# Reading a nanobody interface on a FeoA-like domain

The target is a ferrous iron transporter FeoA-like domain-containing protein from an unclassified Luteitalea.

Target sequence: MAKHAVSPAPSGVAQPAGSPIPLSSLRDGAIARFKATAELDPASCDLLRALGLTRECQLTLCKAGEPCIVQVRSTRIGLSQAVANGIMVVPESHEG

Starting nanobody and first template, numbered sequentially along the chain: QVQLVESGGGLVQPGGSLRLSCAASGFTLGNYHMGWFRQDPGKEREFVAALSRGGGLTAYADSVKGRFTISRDNAKNTLYLQMNNPKPEDTAVYYCARFGLRGGTFGLRQYGYWGQGTQVTVSS

The structures and binding effects described here all come from computation; none was measured.

## CDR2 and CDR3 over the Ala43–Leu47 helix

Rate R53A + Y111V: predicted to help, hurt or leave binding unchanged? In the template, the binder's Arg53, in CDR2, lies against the target's Ala43. Tyr111, in CDR3, has no lasting contact with the target.

Predicted to hurt, and badly. The mutant cannot be placed on the target with any confidence, so there are no new contacts to read. Alanine is much smaller than arginine, so lost contact at Ala43 may contribute, but the two changes are not separated. The template stays.

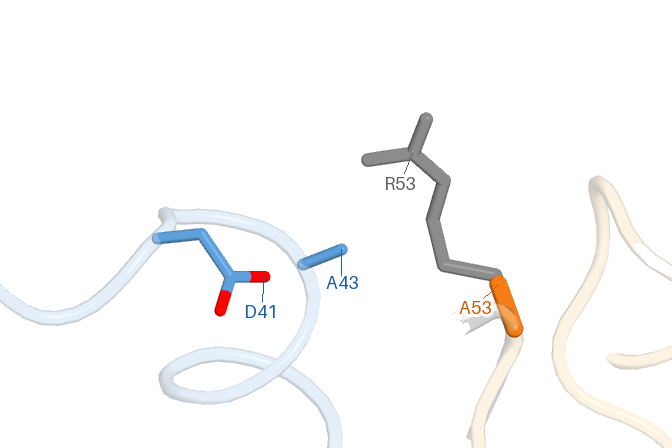
Close-up of R53A near target residues Asp41 and Ala43, with the old side chain gray, the new one orange and the target blue. Here and below, any dashes link polar atoms that lie close in one sampled model; the description keeps to bonds found in a majority of the models.

I'm deciding whether to order the S52K + G56Y + F106L + G107L mutant. Is it predicted to bind better or worse than the template? Ser52 grazes the target's Leu47, and Gly56 makes a backbone-to-backbone hydrogen bond with Ser80; both are in CDR2. Phe106 and Gly107, in CDR3, touch nothing consistently.

Much worse, by prediction. Again the modelled complex never settles into a reliable arrangement. Lysine and tyrosine are far bulkier than the serine and glycine they replace, which may be hard to fit, though any of the four changes could be involved. The template is unchanged.

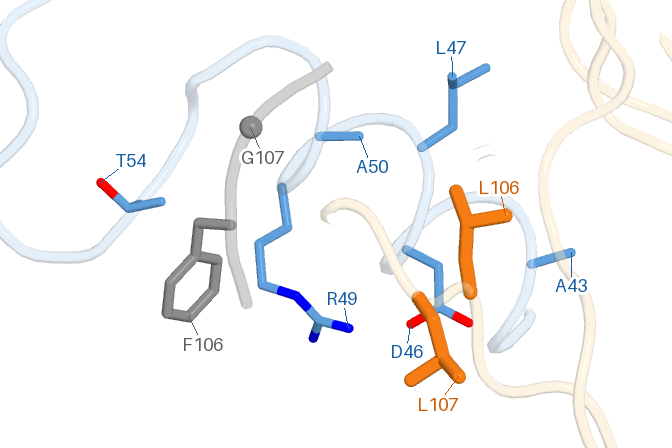
Close-up of F106L and G107L, the mutant laid onto the template's pose, with target residues Ala43, Asp46, Leu47, Arg49, Ala50 and Thr54.

Is the F99Y mutant predicted to hold on to the target more tightly? Phe99, in CDR3, rests its ring against Leu47 on the target helix.

Seemingly not; its predicted grip loosens. Tyr99 makes only light contact with Leu47 and the neighboring Asp46. The added hydroxyl makes the ring more polar, which probably suits oily Leu47 less well. The template keeps Phe99.

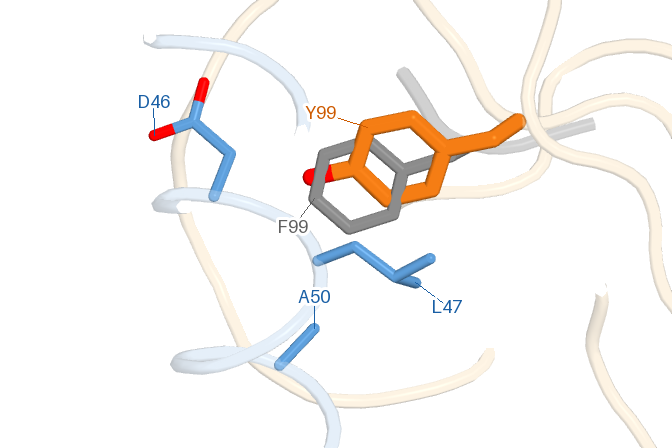
Close-up of F99Y with target residues Asp46, Leu47 and Ala50.

How is predicted binding expected to shift, if at all, with S52K + G56I + L101F + F106H? Ser52 brushes Leu47, Gly56 shares its backbone hydrogen bond with Ser80, and Leu101, in CDR3, sits against Asp46. Phe106 has no stable partner.

It shifts sharply downward, by prediction, and no trustworthy docked arrangement emerges. Lys52 and Ile56 both put bulk where the template has very small residues, a plausible source of trouble, but the mutant cannot show which change matters most. The template carries on as before.

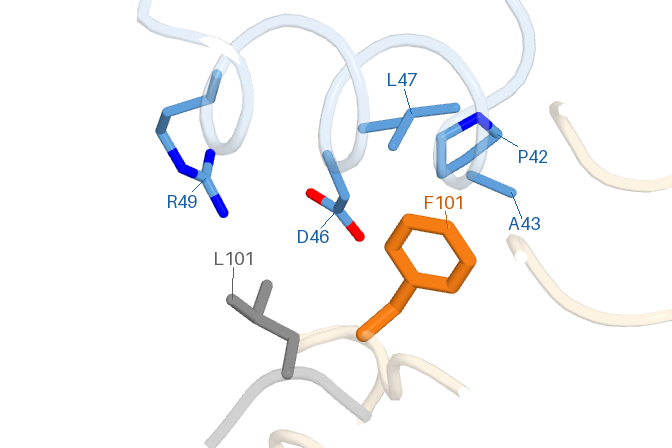
Close-up of L101F, the mutant laid onto the template's pose, with target residues Pro42, Ala43, Asp46, Leu47 and Arg49.

What is your best estimate: does F99Y + L101S strengthen, weaken or preserve predicted binding? Phe99 leans on Leu47, and Leu101 on Asp46.

It weakens it, by this prediction. Tyr99 again touches Asp46 and Leu47 only lightly, and Ser101 has no dependable contact at all. Serine is smaller and more polar than leucine, which may explain the lost contact at 101. F99Y alone is also predicted to weaken binding, so the share owed to L101S is unclear. The template remains.

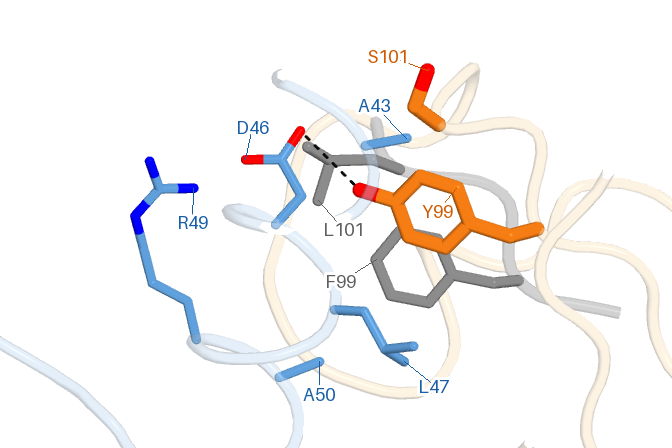
Close-up of F99Y and L101S with target residues Ala43, Asp46, Leu47, Arg49 and Ala50.

## CDR2 beside Gly78 and Ser80

Rate T58V + G107S: predicted to help, hurt or be neutral? Thr58, in CDR2, forms a backbone-to-backbone hydrogen bond with Gly78 on a target strand. Gly107, in CDR3, makes no firm contact.

Predicted to help. Val58 keeps the backbone hydrogen bond and now also nestles against Gly78, while Ser107 still lacks a lasting contact. Valine is less polar than threonine, which may favor this closer packing, though the two changes were made together. This mutant becomes the new template.

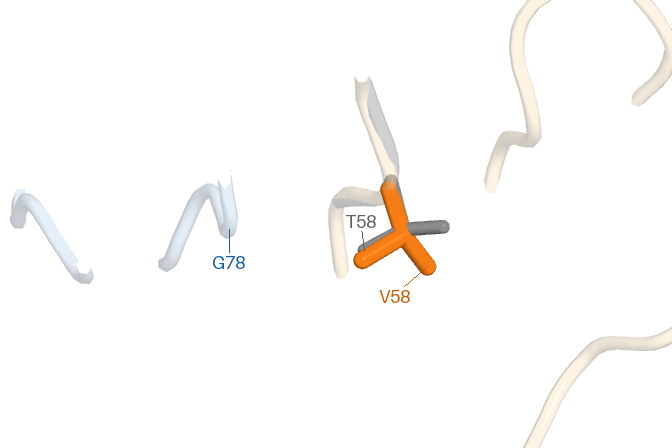
Close-up of T58V with target residue Gly78.

Would you expect the G56I mutant to bind better or worse than this template? Gly56 still pairs through its backbone with Ser80, in a target loop.

Much worse, by prediction: the modelled pose is no longer dependable. Since this is the only change, position 56 itself is implicated. Isoleucine adds a bulky side chain where glycine has none, and that size is the likely problem. The template keeps Gly56.

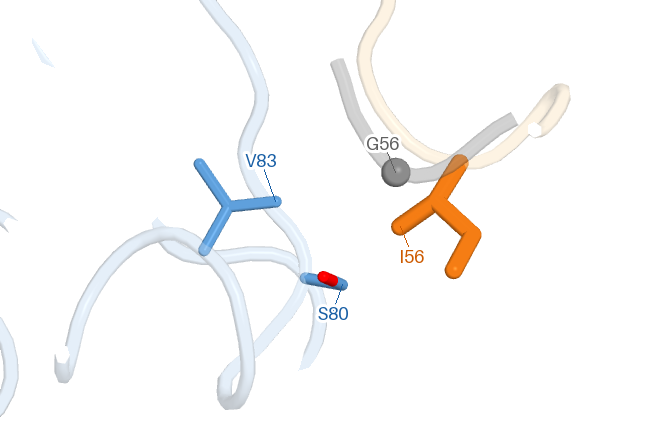
Close-up of G56I, the mutant laid onto the template's pose, with target residues Ser80 and Val83.

Does S52I + F99L give a tighter predicted grip? Ser52 skims Leu47, and Phe99 packs its ring against the same residue.

Seemingly not; the predicted grip loosens greatly, and the binder has no convincing place on the target. Leucine is nonpolar but lacks phenylalanine's aromatic ring, and isoleucine is larger and oilier than serine. Either swap could be at fault, so the pair leaves the matter open. The template stands.

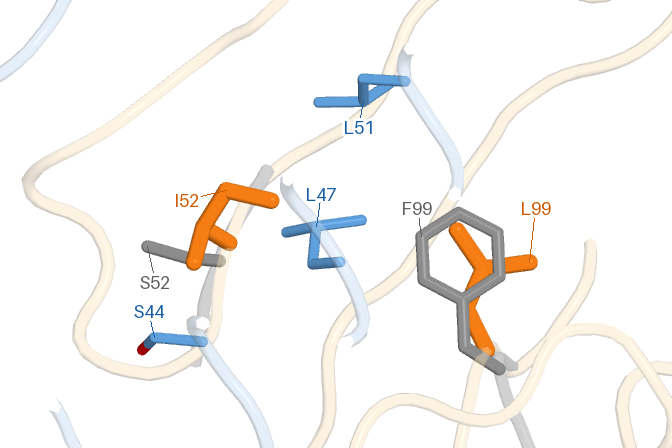
Close-up of S52I and F99L, the mutant laid onto the template's pose, with target residues Ser44, Leu47 and Leu51.

How might predicted binding move with L57M + A59F + G104A + L108M? Leu57, in CDR2, fills an oily patch made by Leu47, Leu48, Leu51, Ile77 and Leu79. Nearby Ala59 sits on Leu51 and Ile77. In CDR3, Gly104 lightly meets Asp46 and Arg49, while Leu108 has no settled partner.

It moves downward, by prediction. Met57 now contacts Ser44, Leu48, Leu79 and Val83, and Phe59 reaches Leu47, Leu48, Leu51, Thr75 and Ile77. Ala104 keeps its light touches, and Met108 gains nothing firm. These contacts look ample, so they do not explain the loss. The template is retained.

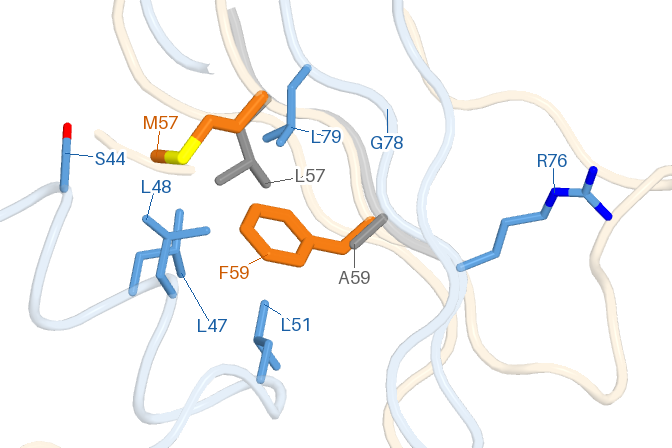
Close-up of L57M and A59F with target residues Ser44, Leu47, Leu48, Leu51, Arg76, Gly78 and Leu79.

## CDR3 and CDR2 around Leu47 and Ala50

By your best estimate, does F99Q strengthen, weaken or preserve predicted binding? Phe99 is still set against Leu47.

It weakens it severely, by this prediction. Gln99 manages only a faint contact with Ala43. Lys65 also moves out of range of the like-charged Arg76, which should not be a loss in itself. The likelier reason is that glutamine is polar and lacks the ring that covered Leu47. The template holds on to Phe99.

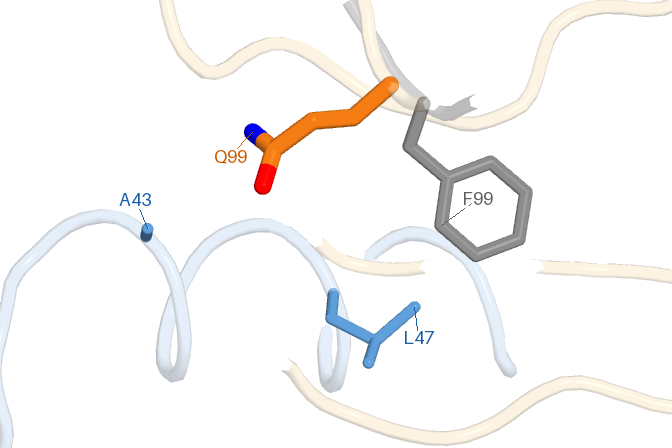
Close-up of F99Q with target residues Ala43 and Leu47.

Rate S52N + L57F: is it predicted to help, hurt or make no difference? Ser52 just reaches Leu47, while Leu57 occupies the patch of Leu47, Leu48, Leu51, Ile77 and Leu79.

Predicted to hurt, by a large margin. The mutant has no reliable modelled position. Phenylalanine is nonpolar like leucine but larger, so it may fit the patch poorly; S52N could equally be responsible. The template does not change.

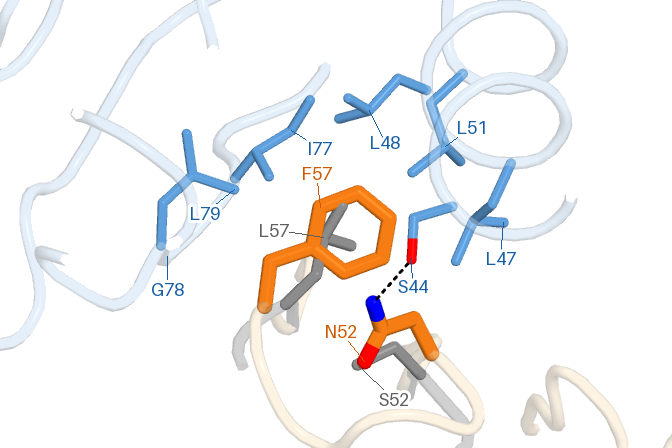
Close-up of L57F and S52N with target residues Ser44, Leu47, Leu48, Leu51, Ile77, Gly78 and Leu79.

Suppose you could order F106L. Is it predicted to bind better or worse than the template? Phe106, in CDR3, now packs against Ala50 on the target helix.

Neither; predicted binding is about the same. Leu106 covers Ala50 as well, and the binder's Phe99 picks up a contact with Asp46. Both side chains are nonpolar, which probably lets one stand in for the other. With no gain, the template keeps Phe106.

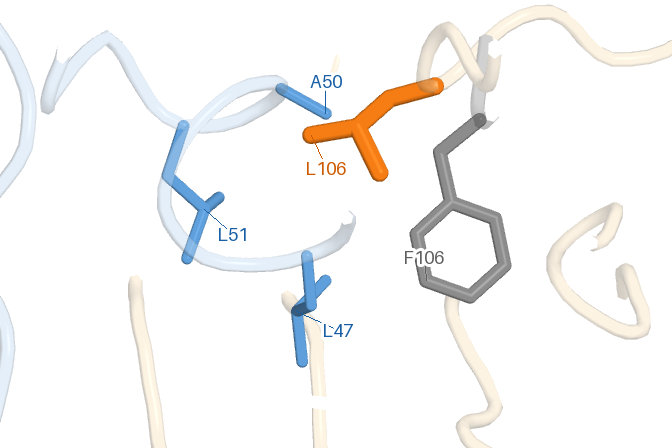
Close-up of F106L, the template laid onto the mutant's pose, with target residues Leu47, Ala50 and Leu51.

Does G56S + L101G + G104L + F106A hold the target more tightly, by prediction? Gly56 bonds through its backbone with Ser80, Leu101 grazes Ala43, Gly104 lightly meets Asp46 and Arg49, and Phe106 covers Ala50.

Seemingly not; its predicted grip loosens. Ser56 keeps the backbone hydrogen bond, but Gly101 only skims Asp46, and neither Leu104 nor Ala106 has a lasting contact. The binder's Leu57 also loses Leu51. Less nonpolar surface at 101 and 106 is a reasonable suspect, though the changes are not separated. The template continues.

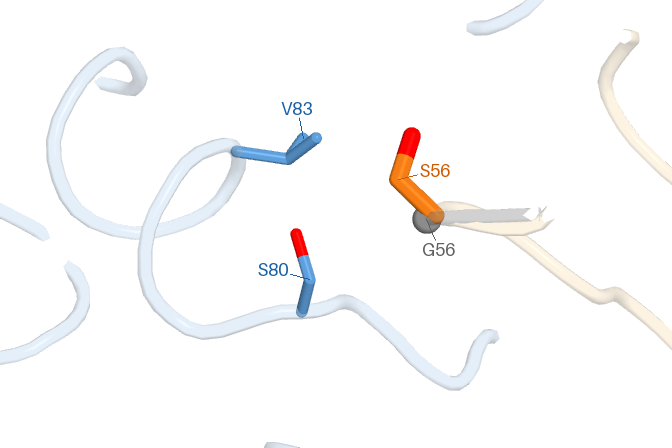
Close-up of G56S with target residues Ser80 and Val83.

Which way, if any, does predicted binding shift with F106W? Phe106 packs against Ala50.

It shifts strongly downward, by prediction. Trp106 touches Leu47 as well as Ala50, yet Leu57 loses its contact with Leu51. Tryptophan is larger than phenylalanine, and its extra bulk may disturb neighboring packing more than the added contact repays. The template is kept.

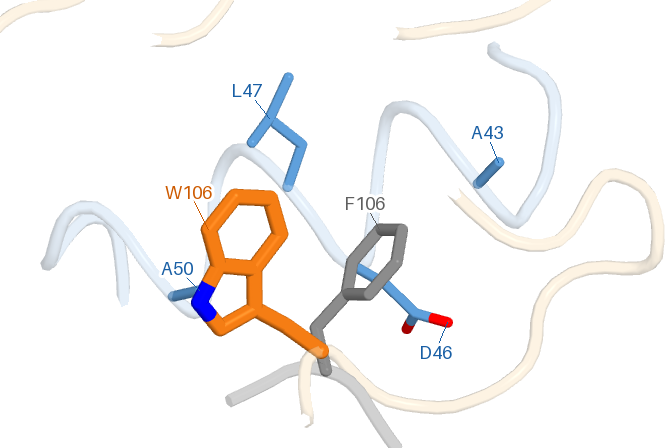
Close-up of F106W with target residues Ala43, Asp46, Leu47 and Ala50.

## Position 57 and the CDR3 loop near Asp46

Could you estimate whether L57I strengthens, weakens or preserves predicted binding? Leu57 lies in the oily patch of Leu47, Leu48, Leu51, Ile77 and Leu79.

It strengthens it greatly, by this prediction. Ile57 stays against Leu47, Leu48 and Leu79, gives up Leu51 and Ile77, and takes on Ser44 and Val83. The side chain remains nonpolar and similar in size, which fits the patch, but this exchange of contacts does not account for so large a gain. The mutant becomes the new template.

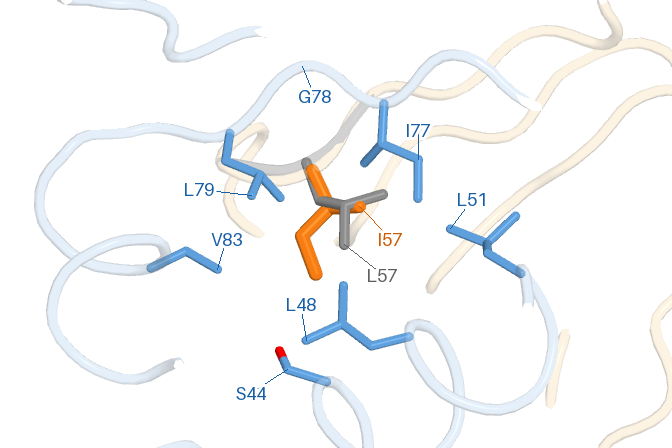
Close-up of L57I with target residues Ser44, Leu48, Leu51, Ile77, Gly78, Leu79 and Val83.

Rate R102G + G103P: a predicted help, harm or neither? Arg102 and Gly103, side by side in CDR3, each touch Asp46 only in passing.

Predicted neutral. Gly102 still brushes Asp46, and Pro103 has no consistent contact. Arginine's positive charge might be expected to favor negative Asp46, but so light a contact probably contributes little. The template stays as it is.

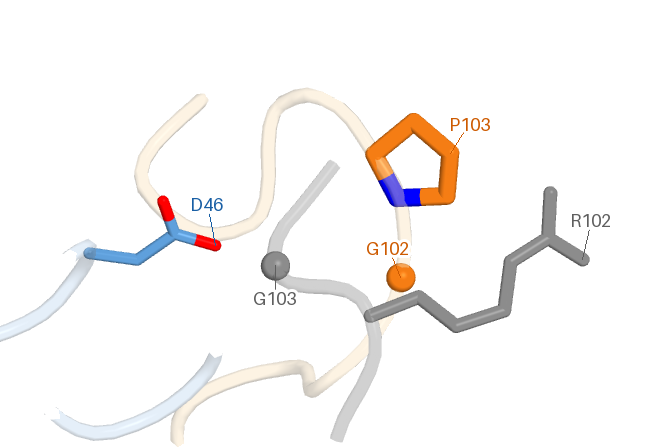
Close-up of R102G and G103P with target residue Asp46.

Would L29F + G56A + G100D + G103P be a better or worse binder than the template, by prediction? Leu29, in CDR1, and Gly100, in CDR3, have no stable target contact. Gly56 has its backbone hydrogen bond with Ser80, and Gly103 lightly touches Asp46.

Better; predicted binding improves. Ala56 preserves the hydrogen bond, and Pro103 lightly meets both Asp46 and Arg49. Phe29 and Asp100 still make no lasting contact. The unchanged Leu101 now packs against Asp46, Leu47 and Ala50. More nonpolar contact there may help, but no single change can claim the gain. This mutant is the new template.

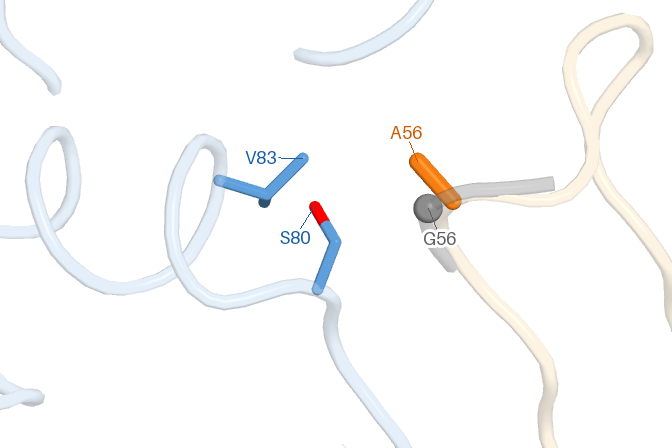
Close-up of G56A with target residues Ser80 and Val83.

Is P103R predicted to tighten the hold on the target? Pro103 lightly touches Asp46 and Arg49.

Seemingly not; the predicted grip stays similar. Arg103 makes the same light contacts. Its positive charge could attract Asp46 but repel Arg49, which may leave little net effect. The template keeps Pro103.

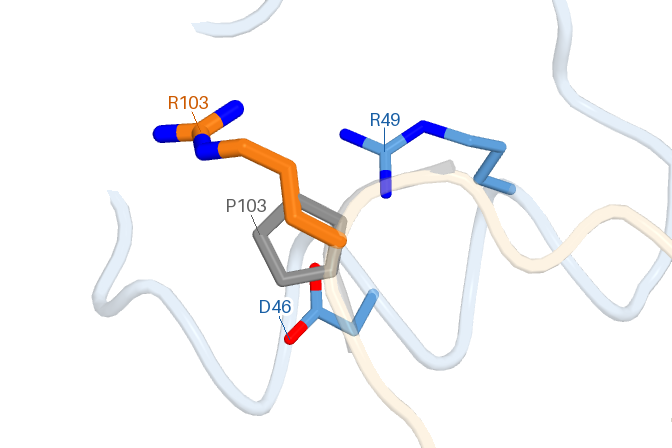
Close-up of P103R with target residues Asp46 and Arg49.

How would predicted binding respond to V58T + G104E + S107Q + L108A? Val58 packs against Gly78 and shares a backbone hydrogen bond with it. In CDR3, Gly104 grazes Arg49, Ser107 grazes Ala50, and Leu108 lies on Ala50 and Leu51.

It shifts downward, by prediction. Thr58 keeps the hydrogen bond but not the packing, and Glu104, Gln107 and Ala108 have no firm contacts. Phe99 gains Asp46, Leu47 and Ala50, while Leu101 gives up Leu47 and Ala50. Lost nonpolar contact at 58 and 108 may outweigh what Phe99 gains, though the changes are not separated. The template is not replaced.

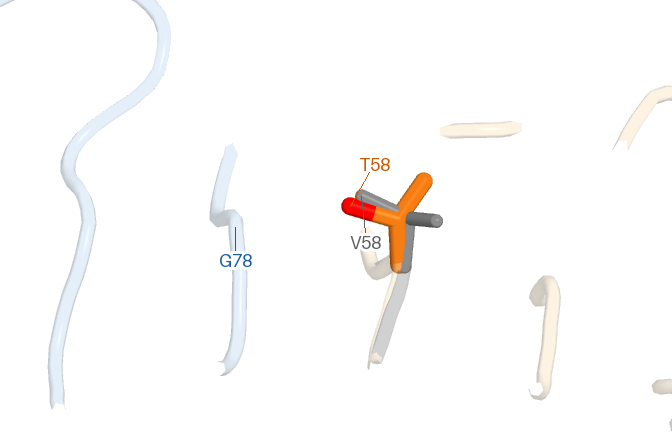
Close-up of V58T with target residue Gly78.

The overall best is therefore the L29F + G56A + G100D + G103P mutant, which also carries T58V, G107S and L57I. It is predicted to bind far better than the starting nanobody.

Final nanobody: QVQLVESGGGLVQPGGSLRLSCAASGFTFGNYHMGWFRQDPGKEREFVAALSRGGAIVAYADSVKGRFTISRDNAKNTLYLQMNNPKPEDTAVYYCARFDLRPGTFSLRQYGYWGQGTQVTVSS

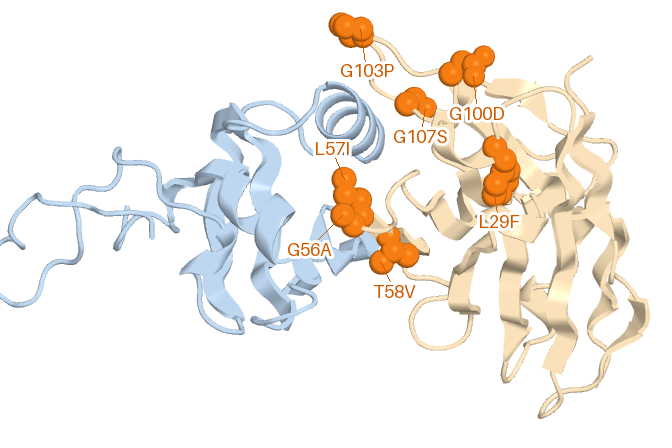
The whole final complex, with the target pale blue, the binder pale orange and the side chains that differ from the start shown as orange spheres.

## What this target wants from a binder

The predictions favor a CDR2 that runs along the target's strand and the loop after it. Position 56 needs a very small residue: isoleucine alone is predicted to be very damaging, while alanine appears in an improved mutant. Position 57 needs a nonpolar side chain, with isoleucine clearly preferred to leucine; methionine and phenylalanine appear only in weaker combinations. Valine looks favorable at 58, but it was never tested alone.

CDR3 should offer nonpolar side chains to Leu47 and Ala50. In the earlier templates, Phe99 is predicted to outperform tyrosine and, by far more, glutamine. In the final design, Leu101 takes over much of that contact; its replacements all sit in weaker mutants, but always with other changes. Position 106 accepts phenylalanine or leucine but not tryptophan. Leucine seems useful at 108, with less certainty. Position 103 is permissive, as its contacts are slight.

Keeping Ser52 and Arg53 is the cautious choice, since every mutant that alters them is predicted to do far worse, though never through that change alone. Several other contacts went untested: His33's side-chain hydrogen bond to the backbone of Ala43, Asp62's hydrogen bond to Gln71, and the backbone pairing of Tyr60 with Arg76. Lys65 sits near like-charged Arg76, a possible weakness that also remains unexamined.

Above all, the predictions warn against bulk at 56, polar replacements at 99, and judging a mutant by how much it touches: some make broad contact and are still predicted to bind less well.